The binder, a nanobody, covers a patch of strands and neighbouring loops on its target, a MORN repeat variant from Pontivivens.

Target sequence: MRALILAGLVALPAAAQEGKDIPREEWMERVLGNSIHYSIDGNYIGREFWLPDGRSVRYQTPDGFCQDGRWTEFEGTYCFAWPGSIVCARHVEEADGTLSFPPVDSGGQPLDEAVQQGEIVEGGFTCEPGLTS

Starting nanobody: QVQLVESGGGLVQAGGSLRLSCAASGSTSSIFSMGWYRQAPGKQRDFLAVINNEGETKYADSVKGRFTISRDNAKNTAYLQMNSLKVEDTAVYYCAALVFRSFWRYYWGQGTQVTVSS

In silico complex, binder last:
Amino acid sequence: MRALILAGLVALPAAAQEGKDIPREEWMERVLGNSIHYSIDGNYIGREFWLPDGRSVRYQTPDGFCQDGRWTEFEGTYCFAWPGSIVCARHVEEADGTLSFPPVDSGGQPLDEAVQQGEIVEGGFTCEPGLTS
Amino acid sequence: QVQLVESGGGLVQAGGSLRLSCAASGSTSSIFSMGWYRQAPGKQRDFLAVINNEGETKYADSVKGRFTISRDNAKNTAYLQMNSLKVEDTAVYYCAALVFRSFWRYYWGQGTQVTVSS
């Protein structure tokens, strides 16, 4: 009887069925000065350089154009200010070690949108101007 | 929720020209760039040209000087002017739109056949 009661109390669900949010300090240590290569269902959708200044990001689309943005974080929600847009996501490490980026609103509530995957790649990148302009 | 329809493909003799069009509809205000790709049978889809909403362009080396991409923002339409066509340009030509809403996403057209005869 006491073992069942303790098992019942200990059976409060952990978030074991979900990946774990990466703490901000760990995320910064892994990503600053490096790039994230993003994909959805194995399809490359671009890369993002996290500048060493700790506030700027640069996104390069698969077609090679770049946009500069700024990021903020509050309680595990990372929001990115791009020209004409603000988007937010969480940074999750799944049980198999893969990185995922569930989209959320600015208050951290889940959005019903595709979840991106990513890989941290050492180093940044530069953006070259177009040849015809 | 962006739909793309290519047109202007067909049969042309080597050395000739074609102009492809890609009309976008739906949530077109979110389009960041429009581009052209091609795929020959048994080969991977190859990048050709891209133009962003500020008019900046990029080209694959294989088509520089022969192909020109342009855009009419009022019509939400991208164009690919193809000059000095070669038999090896024979492929299905695809339009793509890169859209930014919550994240970056490509939308693709159904493709248009271009056949260059010698």
């Amino acid at each position: 009887m006491r073992a069942l009661i303790l098992a019942g109390l200990v059976a409060l669900p952990a978030a074991a069925q979900e990946g774990k949010d990466i703490p901000r300090e760990e995320w910064m240590e892994r990503v600053l000065g490096n790039s994230i290569h993003y994909s959805i269902d194995g399809n490359y959708i671009g890369r993002e350089f996290w500048l060493p200044d700790g506030r700027s990001v640069r996104y390069q689309t698969p077609d090679g154009f770049c946009q500069d943005g700024r990021w903020t974080e509050f309680e595990g929600t990372y929001c990115f200010a791009w020209p004409g847009s603000i988007v937010c996501a969480r940074h999750v490490e799944e049980a198999d070690g893969t990185l995922s980026f569930p989209p959320v609103d600015s208050g951290g509530q889940p959005l019903d949108e595709a979840v991106q995957q990513g890989e941290i790649v050492e180093g940044g990148f530069t953006c070259e101007p177009g040849l015809t302009s | 929720q962006v739909q793309l329809v290519e047109s202007g493909g067909g049969l042309v003799q080597a050395g000739g020209s074609l102009r492809l069009s890609c009309a976008a509809s739906g949530s077109t205000s979110s389009i960041f760039s429009m581009g052209w790709y091609r795929q020959a049978p048994g080969k991977q889809r190859d990048f050709l040209a891209v133009i962003n909403n500020e008019g900046e362009t990029k080209y694959a080396d294989s088509v520089k000087g022969r192909f020109t991409i342009s855009r009419d923002n009022a019509k939400n339409t991208a164009y690919l002017q193809m000059n000095s066509l070669k038999v090896e340009d024979t492929a299905v030509y695809y339009c793509a739109a890169l859209v930014f809403r919550s994240f970056w996403r490509y939308y693709w057209g159904q493709g248009t056949q271009v056949t260059v005869s010698s």

Residues are numbered sequentially along each chain, not by an antibody scheme. All structures and outcomes here are computed, and none has been tested experimentally. Each variant alters the working design, the best nanobody so far, and replaces it only if predicted to bind better.

## Variant 1

Problem: How is predicted binding affected by F32K+L98N?

Solution: Negatively. Phe32 in CDR1 rests against the target's Thr61 and Phe65, and Leu98 in CDR3 against Thr61. The variant has no reliable pose, perhaps because polar side chains replace hydrophobic packing.

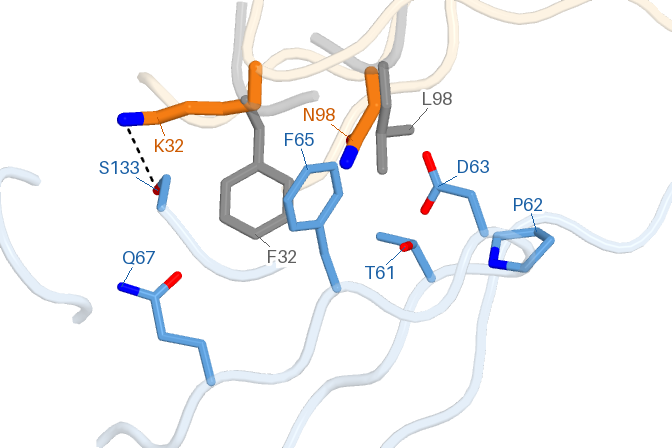
F32K+L98N near target Thr61 and Phe65, with old side chains gray, new ones orange and target residues blue. Here and below, any dashes link polar atoms that lie close in one sampled model; the text follows the consensus of the predictions, so the two can differ.

## Variant 2

Problem: Does T57S+L98M sacrifice predicted binding strength?

Solution: Yes, it does. Thr57 in CDR2 only grazes the target's Phe65 and terminal residues 130–133, while Leu98 meets target Thr61. Both substitutions are conservative, yet the pose becomes uncertain, and the contacts do not say why.

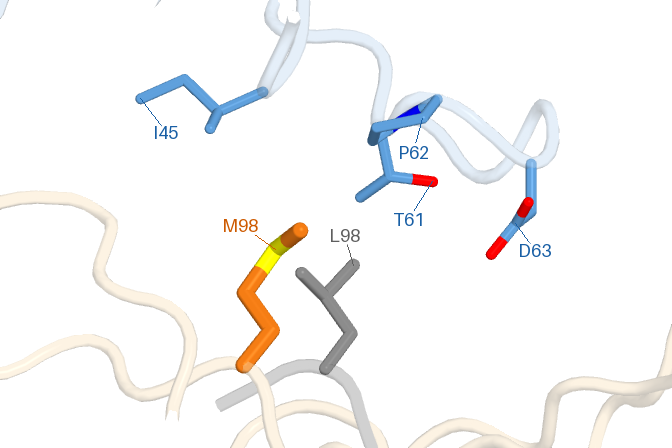
L98M near target Thr61, Pro62 and Asp63.

## Variant 3

Problem: Does the Y106V variant retain less predicted affinity than the working design?

Solution: Yes, it retains less. Tyr106 in CDR3 lies against target Pro62 and hydrogen-bonds to the backbone of Asp63. Valine is shorter and has no hydroxyl, which may explain why no dependable pose emerges.

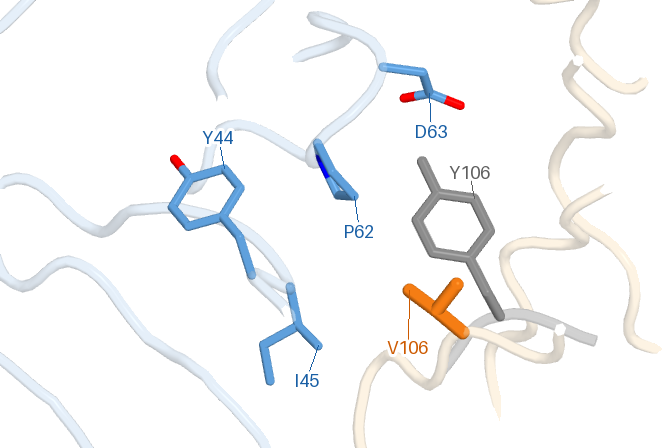
Y106V near target Pro62 and Asp63.

## Variant 4

Problem: Would swapping the working design for Y59F+S102Y improve predicted binding?

Solution: Yes, an improvement, and both substitutions are kept. In CDR3, Ser102 hydrogen-bonds to target Glu113, whereas Tyr102 packs against both Leu111 and Glu113. Binder position 59 makes no lasting contact either way, and binder Glu56 gains target Gly130. The ring's broader packing plausibly helps, though neither substitution is tested alone.

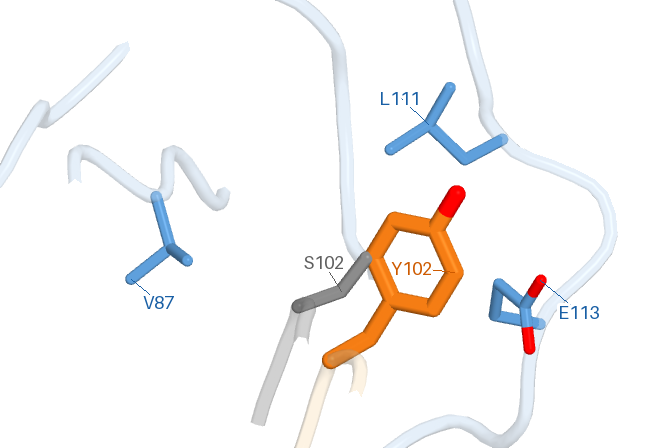
S102Y near target Val87, Leu111 and Glu113.

## Variant 5

Problem: True or false: with E56R+L98I, the binder is predicted to bind less well than the working design.

Solution: True, by a wide margin. Glu56 in CDR2 lies against target Phe65 and Gly130, and Leu98 now spans target Thr61, Pro62 and Asp63. The variant cannot be placed confidently; either the charge reversal or isoleucine's different branching could be responsible.

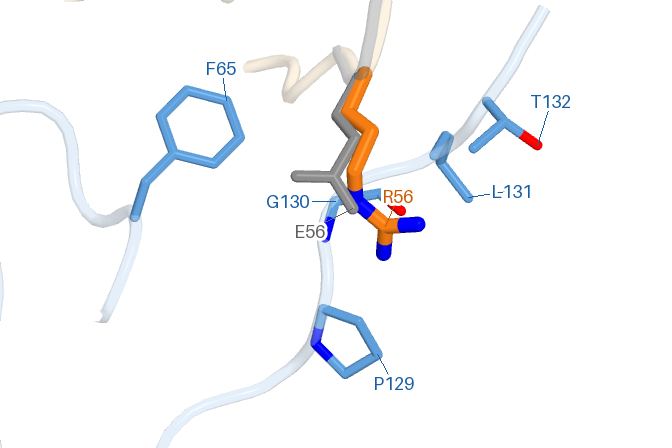
E56R laid onto the earlier design's pose, near target Phe65 and Gly130.

## Variant 6

Problem: Is F103S+Y106I predicted to be a stronger binder than the working design, or a weaker one?

Solution: A weaker one. Phe103 in CDR3 covers target Ile40, Ala114 and Gln116, while serine reaches only Gln116. Ile106 still touches target Pro62 but loses the hydrogen bond to Asp63. Both losses probably matter.

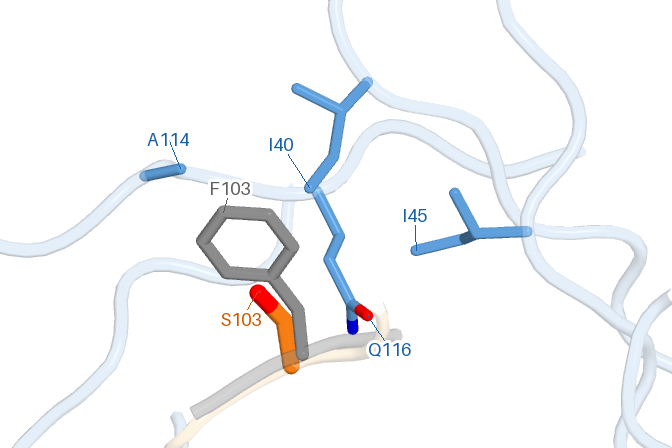
F103S near target Ile40, Ala114 and Gln116.

## Variant 7

Problem: What does L98N+F103Q do to predicted binding?

Solution: It weakens it greatly, leaving no trustworthy pose. Polar amides replace Leu98 over target residues 61–63 and Phe103 over target Ile40 and Ala114, likely giving up hydrophobic burial at both sites.

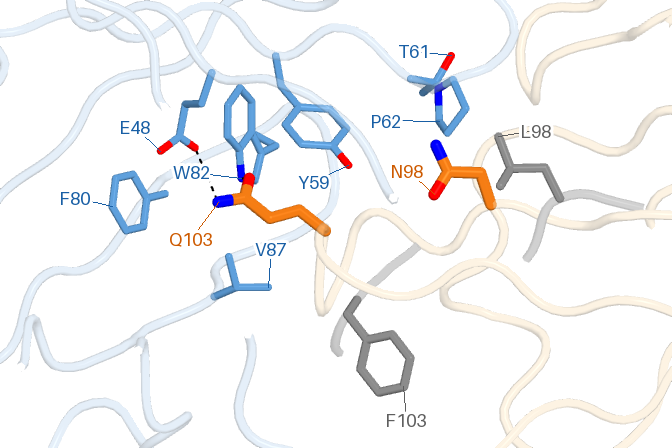
L98N+F103Q with target residues including Tyr59, Thr61 and Pro62.

## Variant 8

Problem: Does F32L cost the binder any predicted strength?

Solution: Yes, a great deal. Phe32 packs against target Phe65, and with leucine the pose is unresolved. Since leucine is also hydrophobic, this lone substitution suggests that the ring's size or flatness matters.

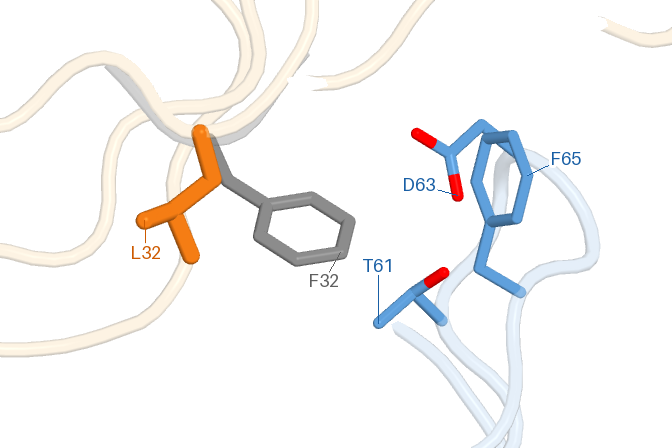
F32L laid onto the earlier design's pose, near target Thr61 and Phe65.

## Variant 9

Problem: Is S33P+L98V expected to retain less affinity than the working design?

Solution: Yes, far less. Ser33 in CDR1 hydrogen-bonds to target Asp63, a bond proline cannot donate, and valine has less reach than Leu98 toward target residues 61–63. Either could account for the lack of a credible pose.

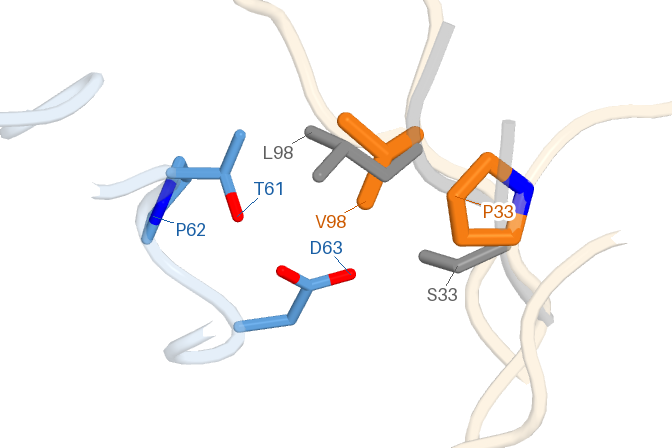
S33P+L98V laid onto the earlier design's pose, near target Thr61, Pro62 and Asp63.

## Variant 10

Problem: Would adopting E56K+F100Y improve predicted binding?

Solution: No, it is a setback. Tyr100 in CDR3 keeps phenylalanine's contact with target Val87, but Lys56 only brushes target Phe65 and Gly130. Binder Thr57 and Lys58 lose hydrogen bonds to the backbone of target Leu131 and Glu128, and Lys58 leaves Gly64. This points toward a loosened CDR2.

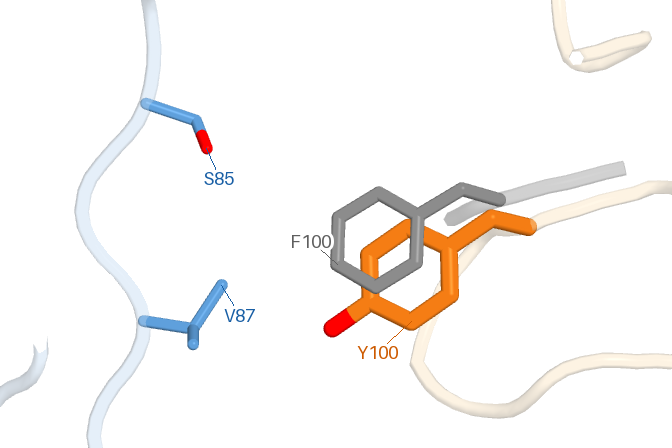
F100Y near target Ser85 and Val87.

## Variant 11

Problem: True or false: F32V+T57V lowers predicted binding relative to the working design.

Solution: True. Val32 loses the contact with target Phe65. Val57 keeps threonine's backbone-to-backbone hydrogen bond with target Leu131, trading a second hydrogen bond for packing against Leu131 and Ser133. Binder Phe100 gains target Trp82. Given F32L, the missing ring is the likelier cause.

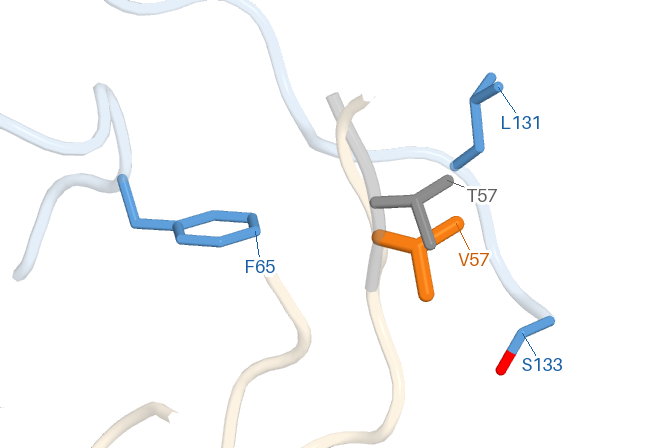
T57V near target Phe65, Leu131 and Ser133.

## Variant 12

Problem: Which better describes T57M: a stronger predicted binder than the working design, or a weaker one?

Solution: A stronger binder, so Met57 is carried forward. It preserves the backbone pairing with target Leu131 and exchanges threonine's second hydrogen bond for packing against Leu131 and Thr132. A long, flexible, nonpolar side chain appears to suit the target's tail.

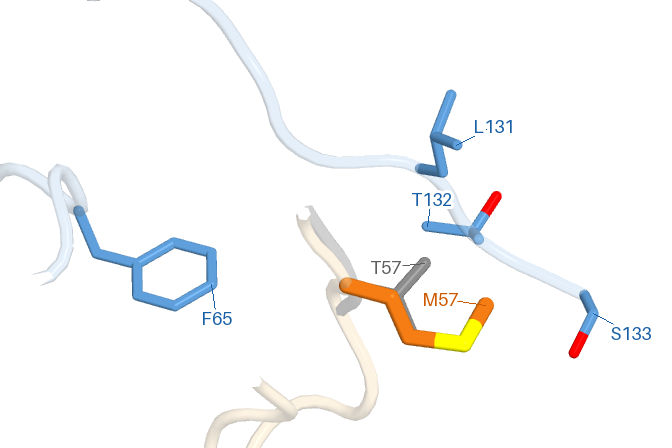
T57M near target Leu131 and Thr132.

## Variant 13

Problem: How is predicted binding affected by E56L+W104T?

Solution: Very negatively. Trp104 in CDR3 spreads over target Tyr59, Thr61 and Gln67; the much smaller threonine touches Ile45 and hydrogen-bonds to target Tyr59. Leu56 keeps glutamate's contacts and adds target Leu131, but neighbouring Met57 loses its hold on the tail. Either disruption could drive the decline.

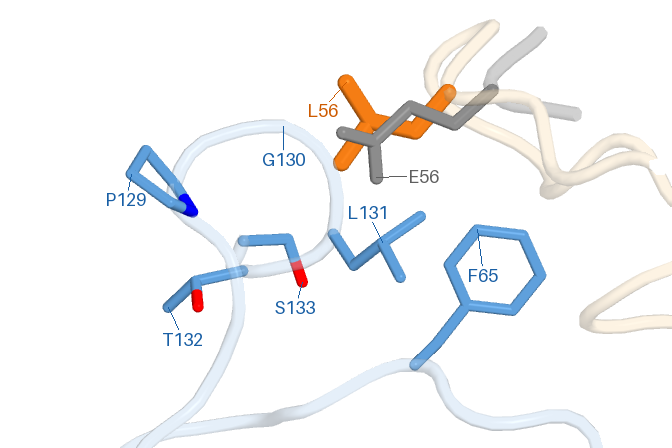
E56L near target Phe65, Gly130 and Leu131.

## Variant 14

Problem: Does Y102G+F103G sacrifice predicted binding strength?

Solution: Yes, severely, and no convincing pose remains. Glycines remove the rings covering target Leu111 and Glu113 on one hand, and Ile40, Ala114 and Gln116 on the other. They may also make CDR3 floppier.

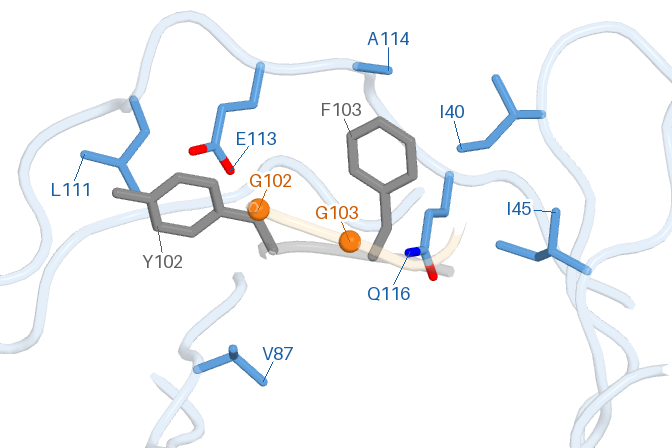
Y102G+F103G near target Ile40, Leu111, Glu113 and Ala114.

## Variant 15

Problem: Does the F103Y+W104Y variant retain less predicted affinity than the working design?

Solution: No, it holds more, and both substitutions stay. Tyr103 keeps target Ile40 and Ala114, exchanging Gln116 for Ile45. Tyr104 keeps target Tyr59 and Thr61, exchanging Gln67 for Pro62, while binder Leu98 leaves Thr61. Both rings shift toward more hydrophobic partners, which may help, though their contributions cannot be separated.

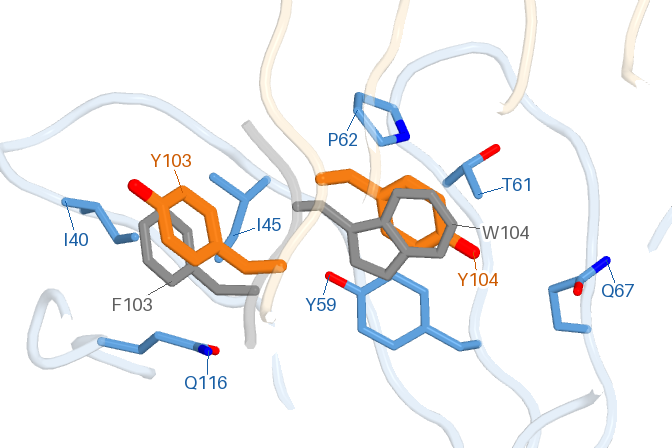
F103Y+W104Y near target Ile40, Ile45, Tyr59, Thr61 and Pro62.

## What the target wants

The best design carries T57M+Y59F+S102Y+F103Y+W104Y and has a confidently modelled interface. It is predicted to bind far better than the starting nanobody.

Final nanobody: QVQLVESGGGLVQAGGSLRLSCAASGSTSSIFSMGWYRQAPGKQRDFLAVINNEGEMKFADSVKGRFTISRDNAKNTAYLQMNSLKVEDTAVYYCAALVFRYYYRYYWGQGTQVTVSS

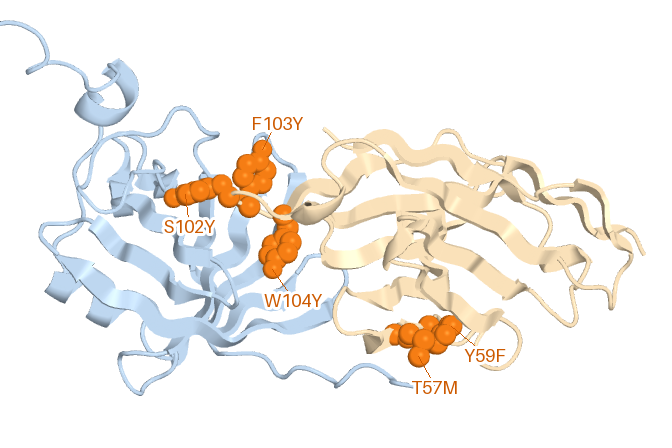
The final complex, with the target pale blue, the binder pale orange and side chains that differ from the start as orange spheres.

The predictions favor an aromatic CDR3. Tyr102 covers target Val87 and Leu111; Tyr103 covers Ile40, Ile45 and Ala114; Tyr104 covers Tyr59, Thr61 and Pro62. Binder Arg101 adds a salt bridge to target Glu113.

Around target residues 61–65, they favor keeping the binder's Phe32 and Leu98 for packing, and Ser33 and Tyr106 for hydrogen bonds to Asp63. Along the target's tail, they favor binder Met57 and Phe59 against Leu131, with Lys58 bonded to the backbone of Glu128.

They disfavor replacing the rings at 32, 102–104 or 106 with nonaromatic side chains. Every variant altering Glu56 or Leu98 also fares worse, although each carries a second substitution that may share the blame.